# Mutating a nanobody against a barstar domain protein

The target was a barstar (barnase inhibitor) domain-containing protein from Chitinimonas.

Target sequence: MPLIRIEFVNVSQVEDFYEQLEGQLELDYEMGHSLDAVYDVLTDTEGTIELVWHDAGFSRVALGDWFLRVMDVLNIVSTERDDLTVTLD

Starting nanobody, numbered sequentially along its chain: EVQLVESGGGVVQPGGSLRLSCAASGFTISRYGMHWVRQAPGKGPEWVSWISSKGNNTLYADSVKGRFTISRDNSKNTLYLQMNSLRPEDTALYYCARTNPNDAMQFNPILEKAYSSQGTLVTVSS

The predicted pose of the binder on its target:
Amino acid sequence: MPLIRIEFVNVSQVEDFYEQLEGQLELDYEMGHSLDAVYDVLTDTEGTIELVWHDAGFSRVALGDWFLRVMDVLNIVSTERDDLTVTLD
Amino acid sequence: EVQLVESGGGVVQPGGSLRLSCAASGFTISRYGMHWVRQAPGKGPEWVSWISSKGNNTLYADSVKGRFTISRDNSKNTLYLQMNSLRPEDTALYYCARTNPNDAMQFNPILEKAYSSQGTLVTVSS
């Protein structure tokens, strides 16, 4: 199974998150920029996903409640598949 | 049906410690990220901390970072908040919350009592 490593760095705007996610998943289509789309793409991706969010404390301050929303989405996906890990640095 | 019952609050002097508990029934916390939220007298709710379903990731508001520790015991279906070096500005009603599953992708404000109960009162006073 492929290993997919997704690293978020210097995420301070919602669009930084989507741009970095899309850029590292190598999709052959453009995903929507919504949390529903994040859920869909992460649940549909085959292989092991290692997701690392660098400087998560900075991102939480910059993104506010939206950061908590995306953490809950990532948490939901991680409970539905055992080959996605999320690490906050 | 779904219930969260907070306990462990009380009156403590500045610099003191308290450990809050949040016992869940009607659902299994092991499937959810959990939050602590507080509301000081005359103020709006303030998010305090979050912990992932497996307990391996945590987040804190800057105002409590380094002093508070969130934890969970999934085998007891219970969430905890260890509060050290308490200050008068930590005086508040504390309650736990989980994200509404129906609105996870559309996020409802955690700062309201969507799944929380009555809370537990912490008073830090000389």

All structures and binding effects described here were computed by a predictive model, not measured in a laboratory.

1. Mutant G33A was predicted to enhance affinity over the starting design. Binder G33 had only grazed N75, a helix residue of the target, whereas alanine rested against it. The added methyl group probably filled a small gap, and this mutant became the current lead.

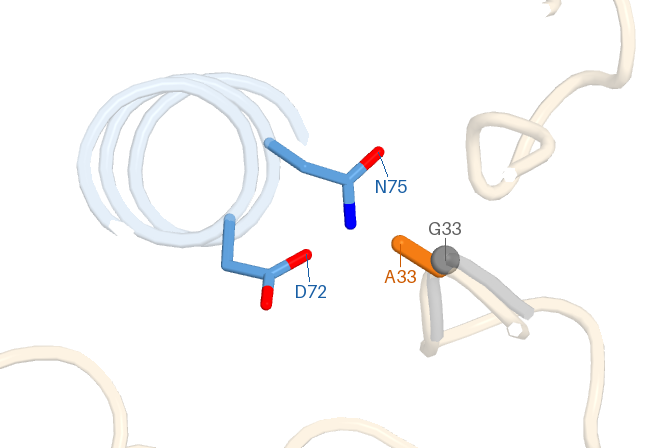
G33A beside target D72 and N75, with the old side chain in gray, the new one in orange and target residues in blue. Only one of the repeated predictions is pictured each time, with dashes for its possible hydrogen bonds; the description keeps to bonds found in a majority of the models.

2. Carrying P109R, the binder was expected to attach less firmly than the current lead. The proline had lightly brushed target R69, while arginine found no lasting partner. Losing proline's rigidity or bringing a positive charge toward R69 may have been the cost. P109 was retained.

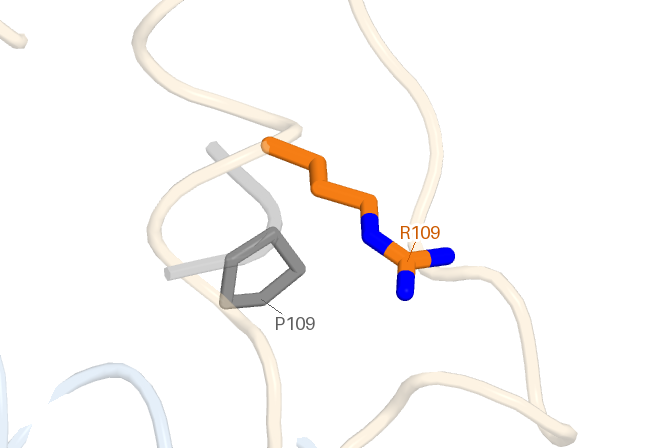
P109R, with the old binder overlaid on the new pose and no target residue near enough to draw.

3. Predicted binding improved under S53W. Serine had hydrogen-bonded to target N75 through both backbone and side chain. Tryptophan kept the backbone bond, lay against target N75, S78 and T79, and formed a hydrogen bond to S78. Its broad ring, which carries a hydrogen-bond donor, seemed well suited to this polar stretch of helix. S53W joined G33A in the current lead.

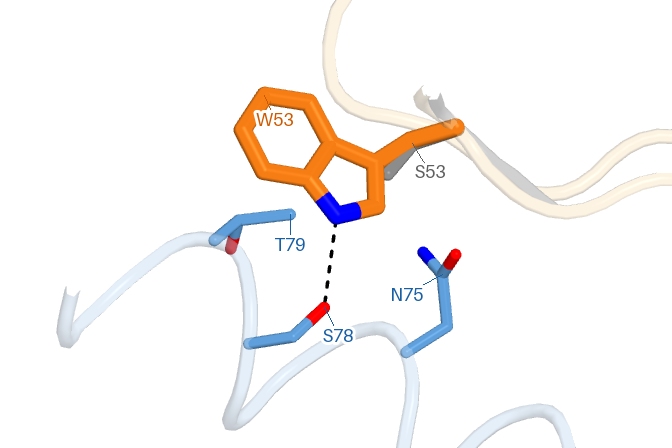
S53W with target N75, S78 and T79.

4. Relative to the current lead, W53V made the nanobody a far poorer binder in the model. Valine preserved the backbone bond to target N75 and still touched N75 and T79, but all contact with S78 disappeared. A short, branched hydrocarbon apparently could not replace the ring's reach and hydrogen bonding, so W53 stayed.

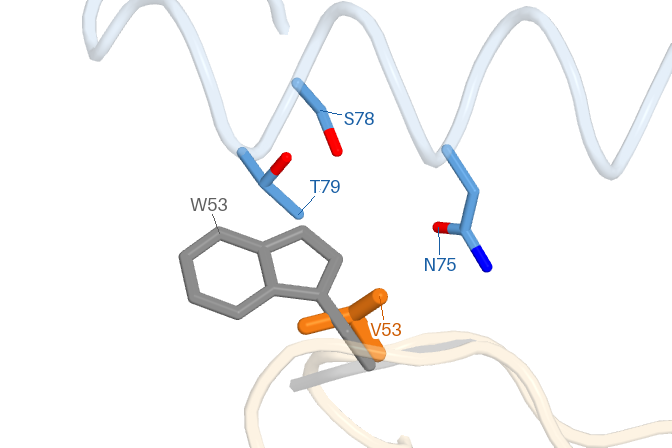
W53V with target N75, S78 and T79.

5. Mutant I110Y was predicted to leave affinity about the same. Isoleucine and tyrosine both leaned on target L68, and the larger side chain gained no new partner. Either seemed to offer enough nonpolar surface for that leucine. The current lead kept I110.

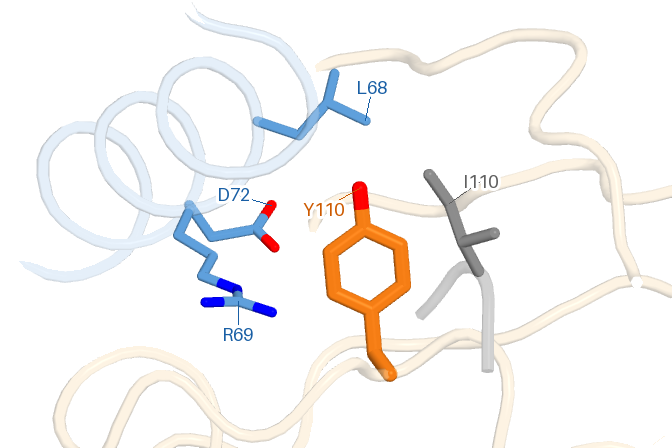
I110Y near target L68, R69 and D72, with the old binder overlaid on the new pose.

6. With L59F, the binder was expected to hold the target far less firmly. Leucine had nestled against target F67 and L88, spanning a helix and a strand. Phenylalanine kept F67 but lost L88, meeting target A56, G57 and R60 instead. The ring probably fitted the original hydrophobic site poorly, and its new neighbors did not compensate. L59 was kept.

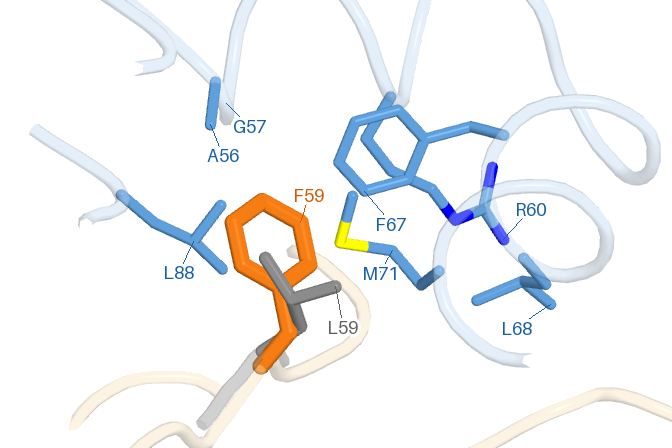
L59F among target A56, G57, R60, F67 and L88.

7. Modelled binding was severely impaired under W53T. Threonine hydrogen-bonded to target N75 much as the original serine had, and it also touched T79. It lacked tryptophan's contacts with S78, however, which suggested that a hydroxyl bond was a poor trade for covering the helix. The mutation was dropped.

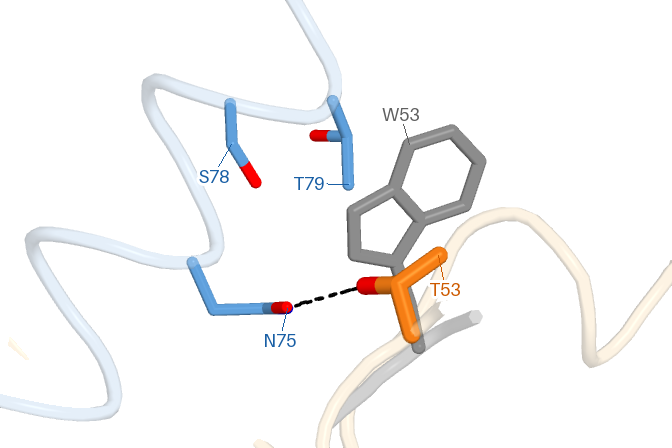
W53T with target N75, S78 and T79.

8. Compared with the current lead, A114G gave a roughly equivalent binder in the prediction. Neither alanine nor glycine made persistent contact with the target, so the missing methyl group plausibly mattered little. A114 remained.

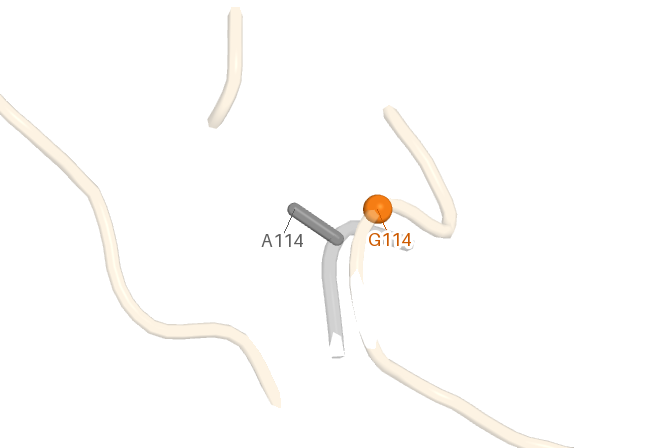
A114G, with no target residue near enough to draw.

9. Mutant T99R was computed to be affinity-enhancing. Threonine had touched and hydrogen-bonded to target D72. Arginine formed salt bridges with both D65 and D72 of the target and lay along R69 and D72. Pairing with these acids apparently outweighed the nearby positive charge of R69. T99R was carried forward with G33A and S53W.

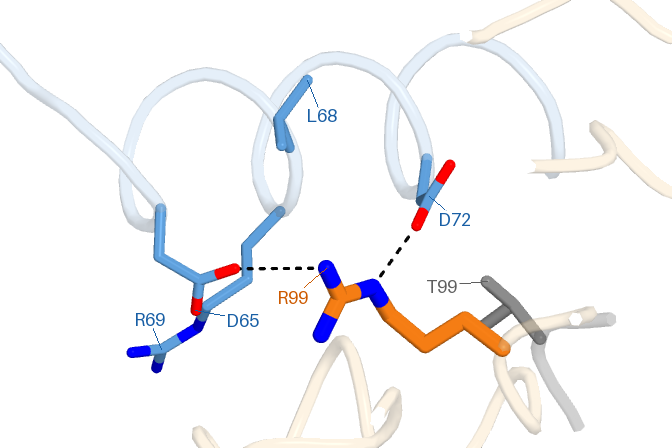
T99R with target D65, L68, R69 and D72.

10. Carrying R99K, the binder was predicted to attach much less firmly than the new lead. Lysine still touched target D72, but the salt bridges to D65 and D72 were gone. Positive charge alone thus seemed insufficient: the site probably needed arginine's longer reach and its flat guanidinium group, which can bond in several directions. R99 stayed.

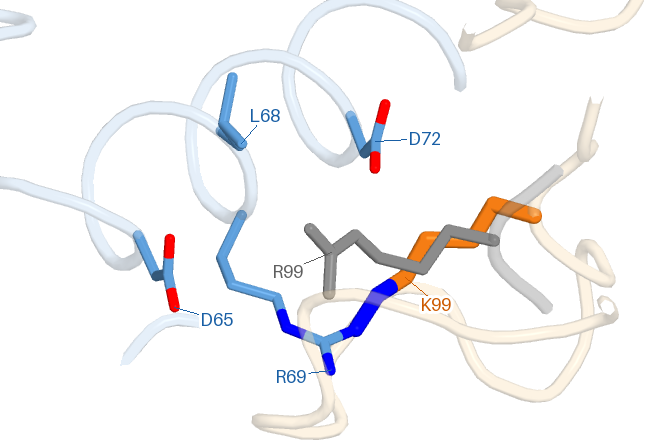
R99K with target D65, L68, R69 and D72.

11. Under R99D, predicted binding was greatly impaired. Aspartate gave up the salt bridges and placed a negative charge against target D72. Repulsion likely compounded the loss of attraction, and the current lead was unchanged.

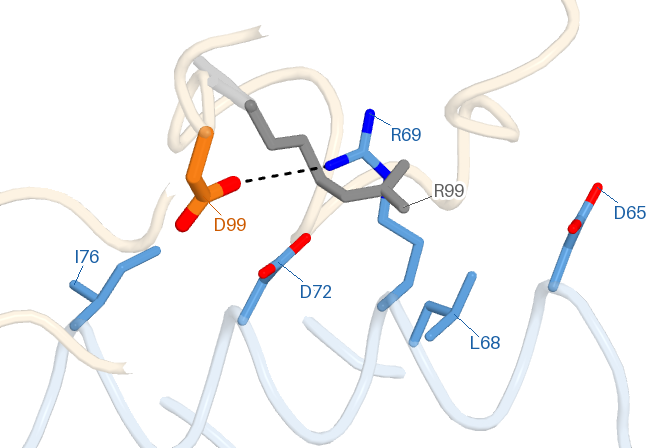
R99D with target D65, L68, R69, D72 and I76.

12. Against the current lead, L59W produced a far poorer predicted binder. Leucine had sat among target F67, M71 and L88. The model could not place the tryptophan mutant reliably, leaving no new contacts to interpret. Together with L59F, the result suggested that this site had little room for aromatic rings. L59 was retained.

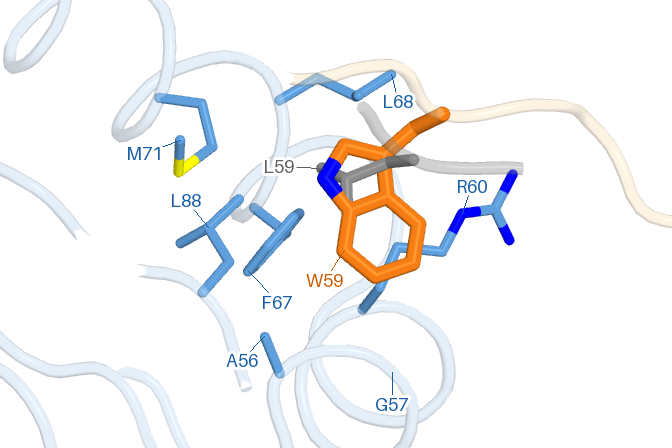
L59W with target R60, F67, M71, L88 and their neighbors.

13. Mutant Q106L was predicted to be roughly affinity-preserving. Glutamine and leucine each only skimmed target D36. Next door, binder F107 traded its side-chain contact with target R69 for one with V73, seemingly with little net effect. The mutation was not taken forward.

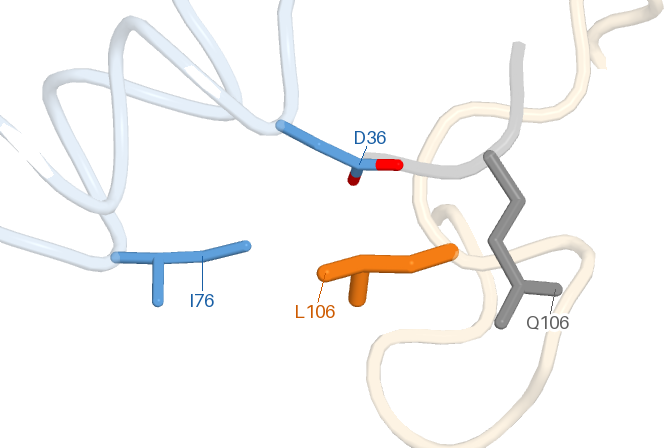
Q106L near target D36 and I76, with the old binder overlaid on the new pose.

14. With S52N, the binder was expected to attach more firmly. Serine and asparagine alike made only glancing contact with target N75, so the contacts did not explain the gain. An effect on the loop carrying binder W53 was possible but unproven. S52N entered the current lead.

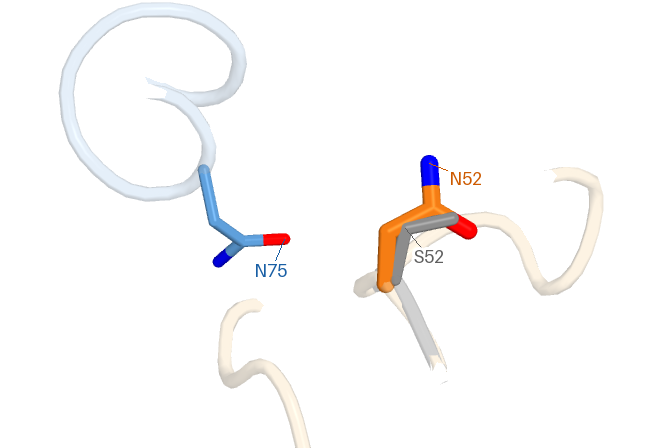
S52N beside target N75.

15. Computed binding was strongly impaired under W53L. Tryptophan had covered target N75, S78 and T79, whereas the leucine mutant yielded no trustworthy bound arrangement from which to read contacts. As with valine, being hydrophobic did not appear to be enough. W53 was kept.

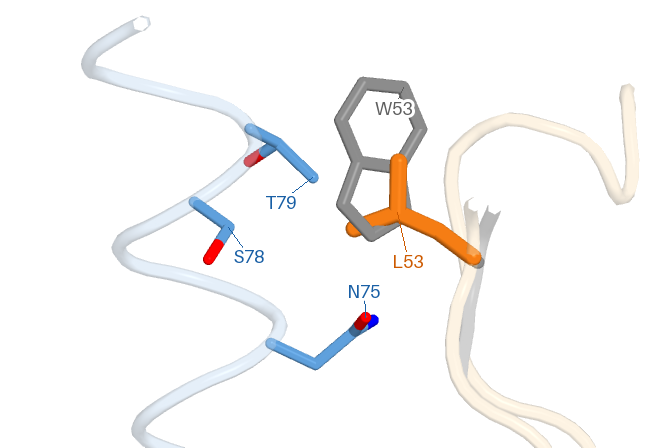
W53L with target N75, S78 and T79.

16. Relative to the current lead, W53N made a much poorer binder in the model. Asparagine still touched target N75 and kept the backbone bond to it, but lost S78 and T79. Binder R31 also lost its contact with T79, including a hydrogen bond to that residue's backbone. The large ring may therefore have helped seat a neighboring loop. The mutation was discarded.

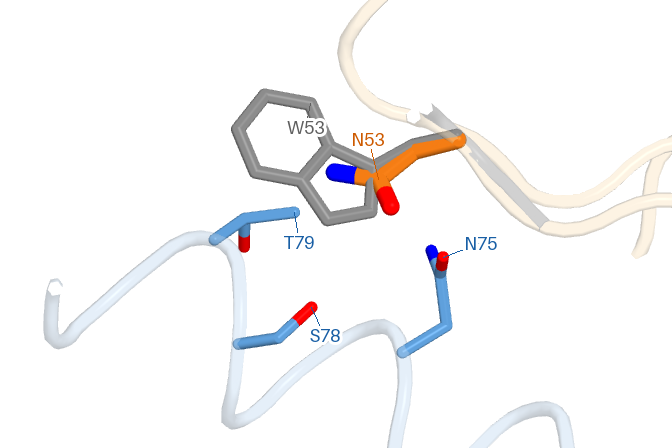
W53N with target N75, S78 and T79.

17. Mutant W53S, a return to the starting residue, was predicted to lower affinity. Serine regained its side-chain bond to target N75 but gave up the ring's contacts with N75, S78 and T79. Binder R31 also lost a backbone bond to N75 and no longer rested on T79. The penalty was milder than for valine, threonine, leucine or asparagine, a difference the contacts did not explain. The current lead kept W53.

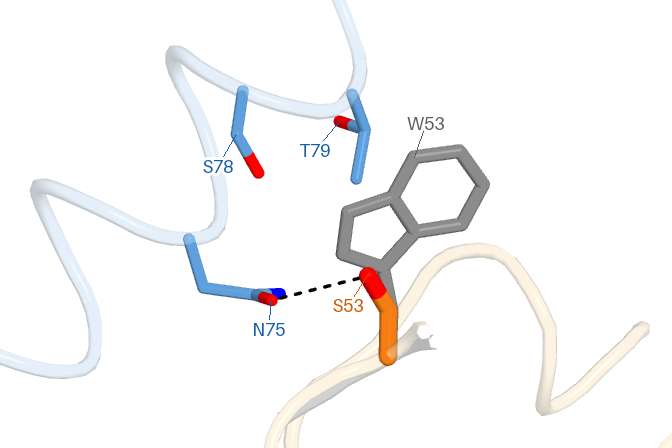
W53S with target N75, S78 and T79.

The best design overall combined G33A, S52N, S53W and T99R. It was predicted to bind far better than the starting nanobody, and its interface was modelled with confidence.

Final sequence: EVQLVESGGGVVQPGGSLRLSCAASGFTISRYAMHWVRQAPGKGPEWVSWINWKGNNTLYADSVKGRFTISRDNSKNTLYLQMNSLRPEDTALYYCARRNPNDAMQFNPILEKAYSSQGTLVTVSS

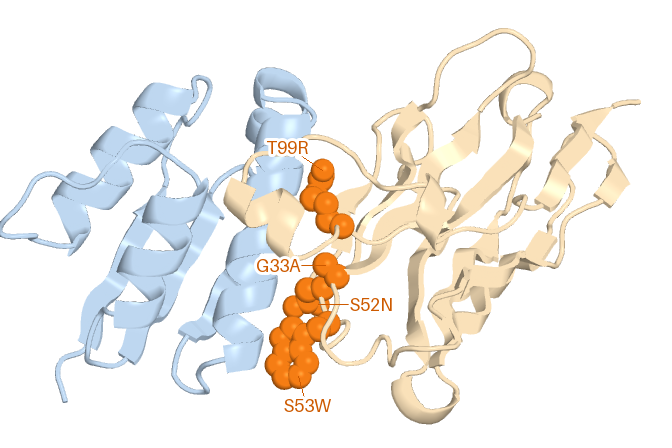
The final complex, with the target in pale blue, the binder in pale orange and side chains that differ from the start as orange spheres.

The predictions favored a binder that followed the target's helical face from D65 to T79. At the acidic end, they preferred arginine at binder position 99 to bridge target D65 and D72, with binder H35 and W50 also hydrogen-bonding to D72. At the polar end, they preferred tryptophan at position 53 to cover target N75, S78 and T79, supported by binder R31. Alanine did better than glycine at position 33, against target N75, and asparagine did better than serine at position 52, for unclear reasons.

Position 59 was best served by leucine, a moderately sized aliphatic side chain reaching both F67 and L88 of the target. Other contacts were present but never tested by mutation: binder W47 met target R60 and L68, binder N57 met target V86 and L88, and binder M105 and F107 reached the target helix bearing L35, D36 and Y39. The substitutions tried at binder positions 106, 110 and 114 made little predicted difference.

The predictions argued against smaller residues at binder position 53, aromatic rings at 59, lysine or aspartate at 99, and arginine in place of P109. At the key positions, they appeared to favor a particular shape and reach, beyond simply matching charge or hydrophobicity.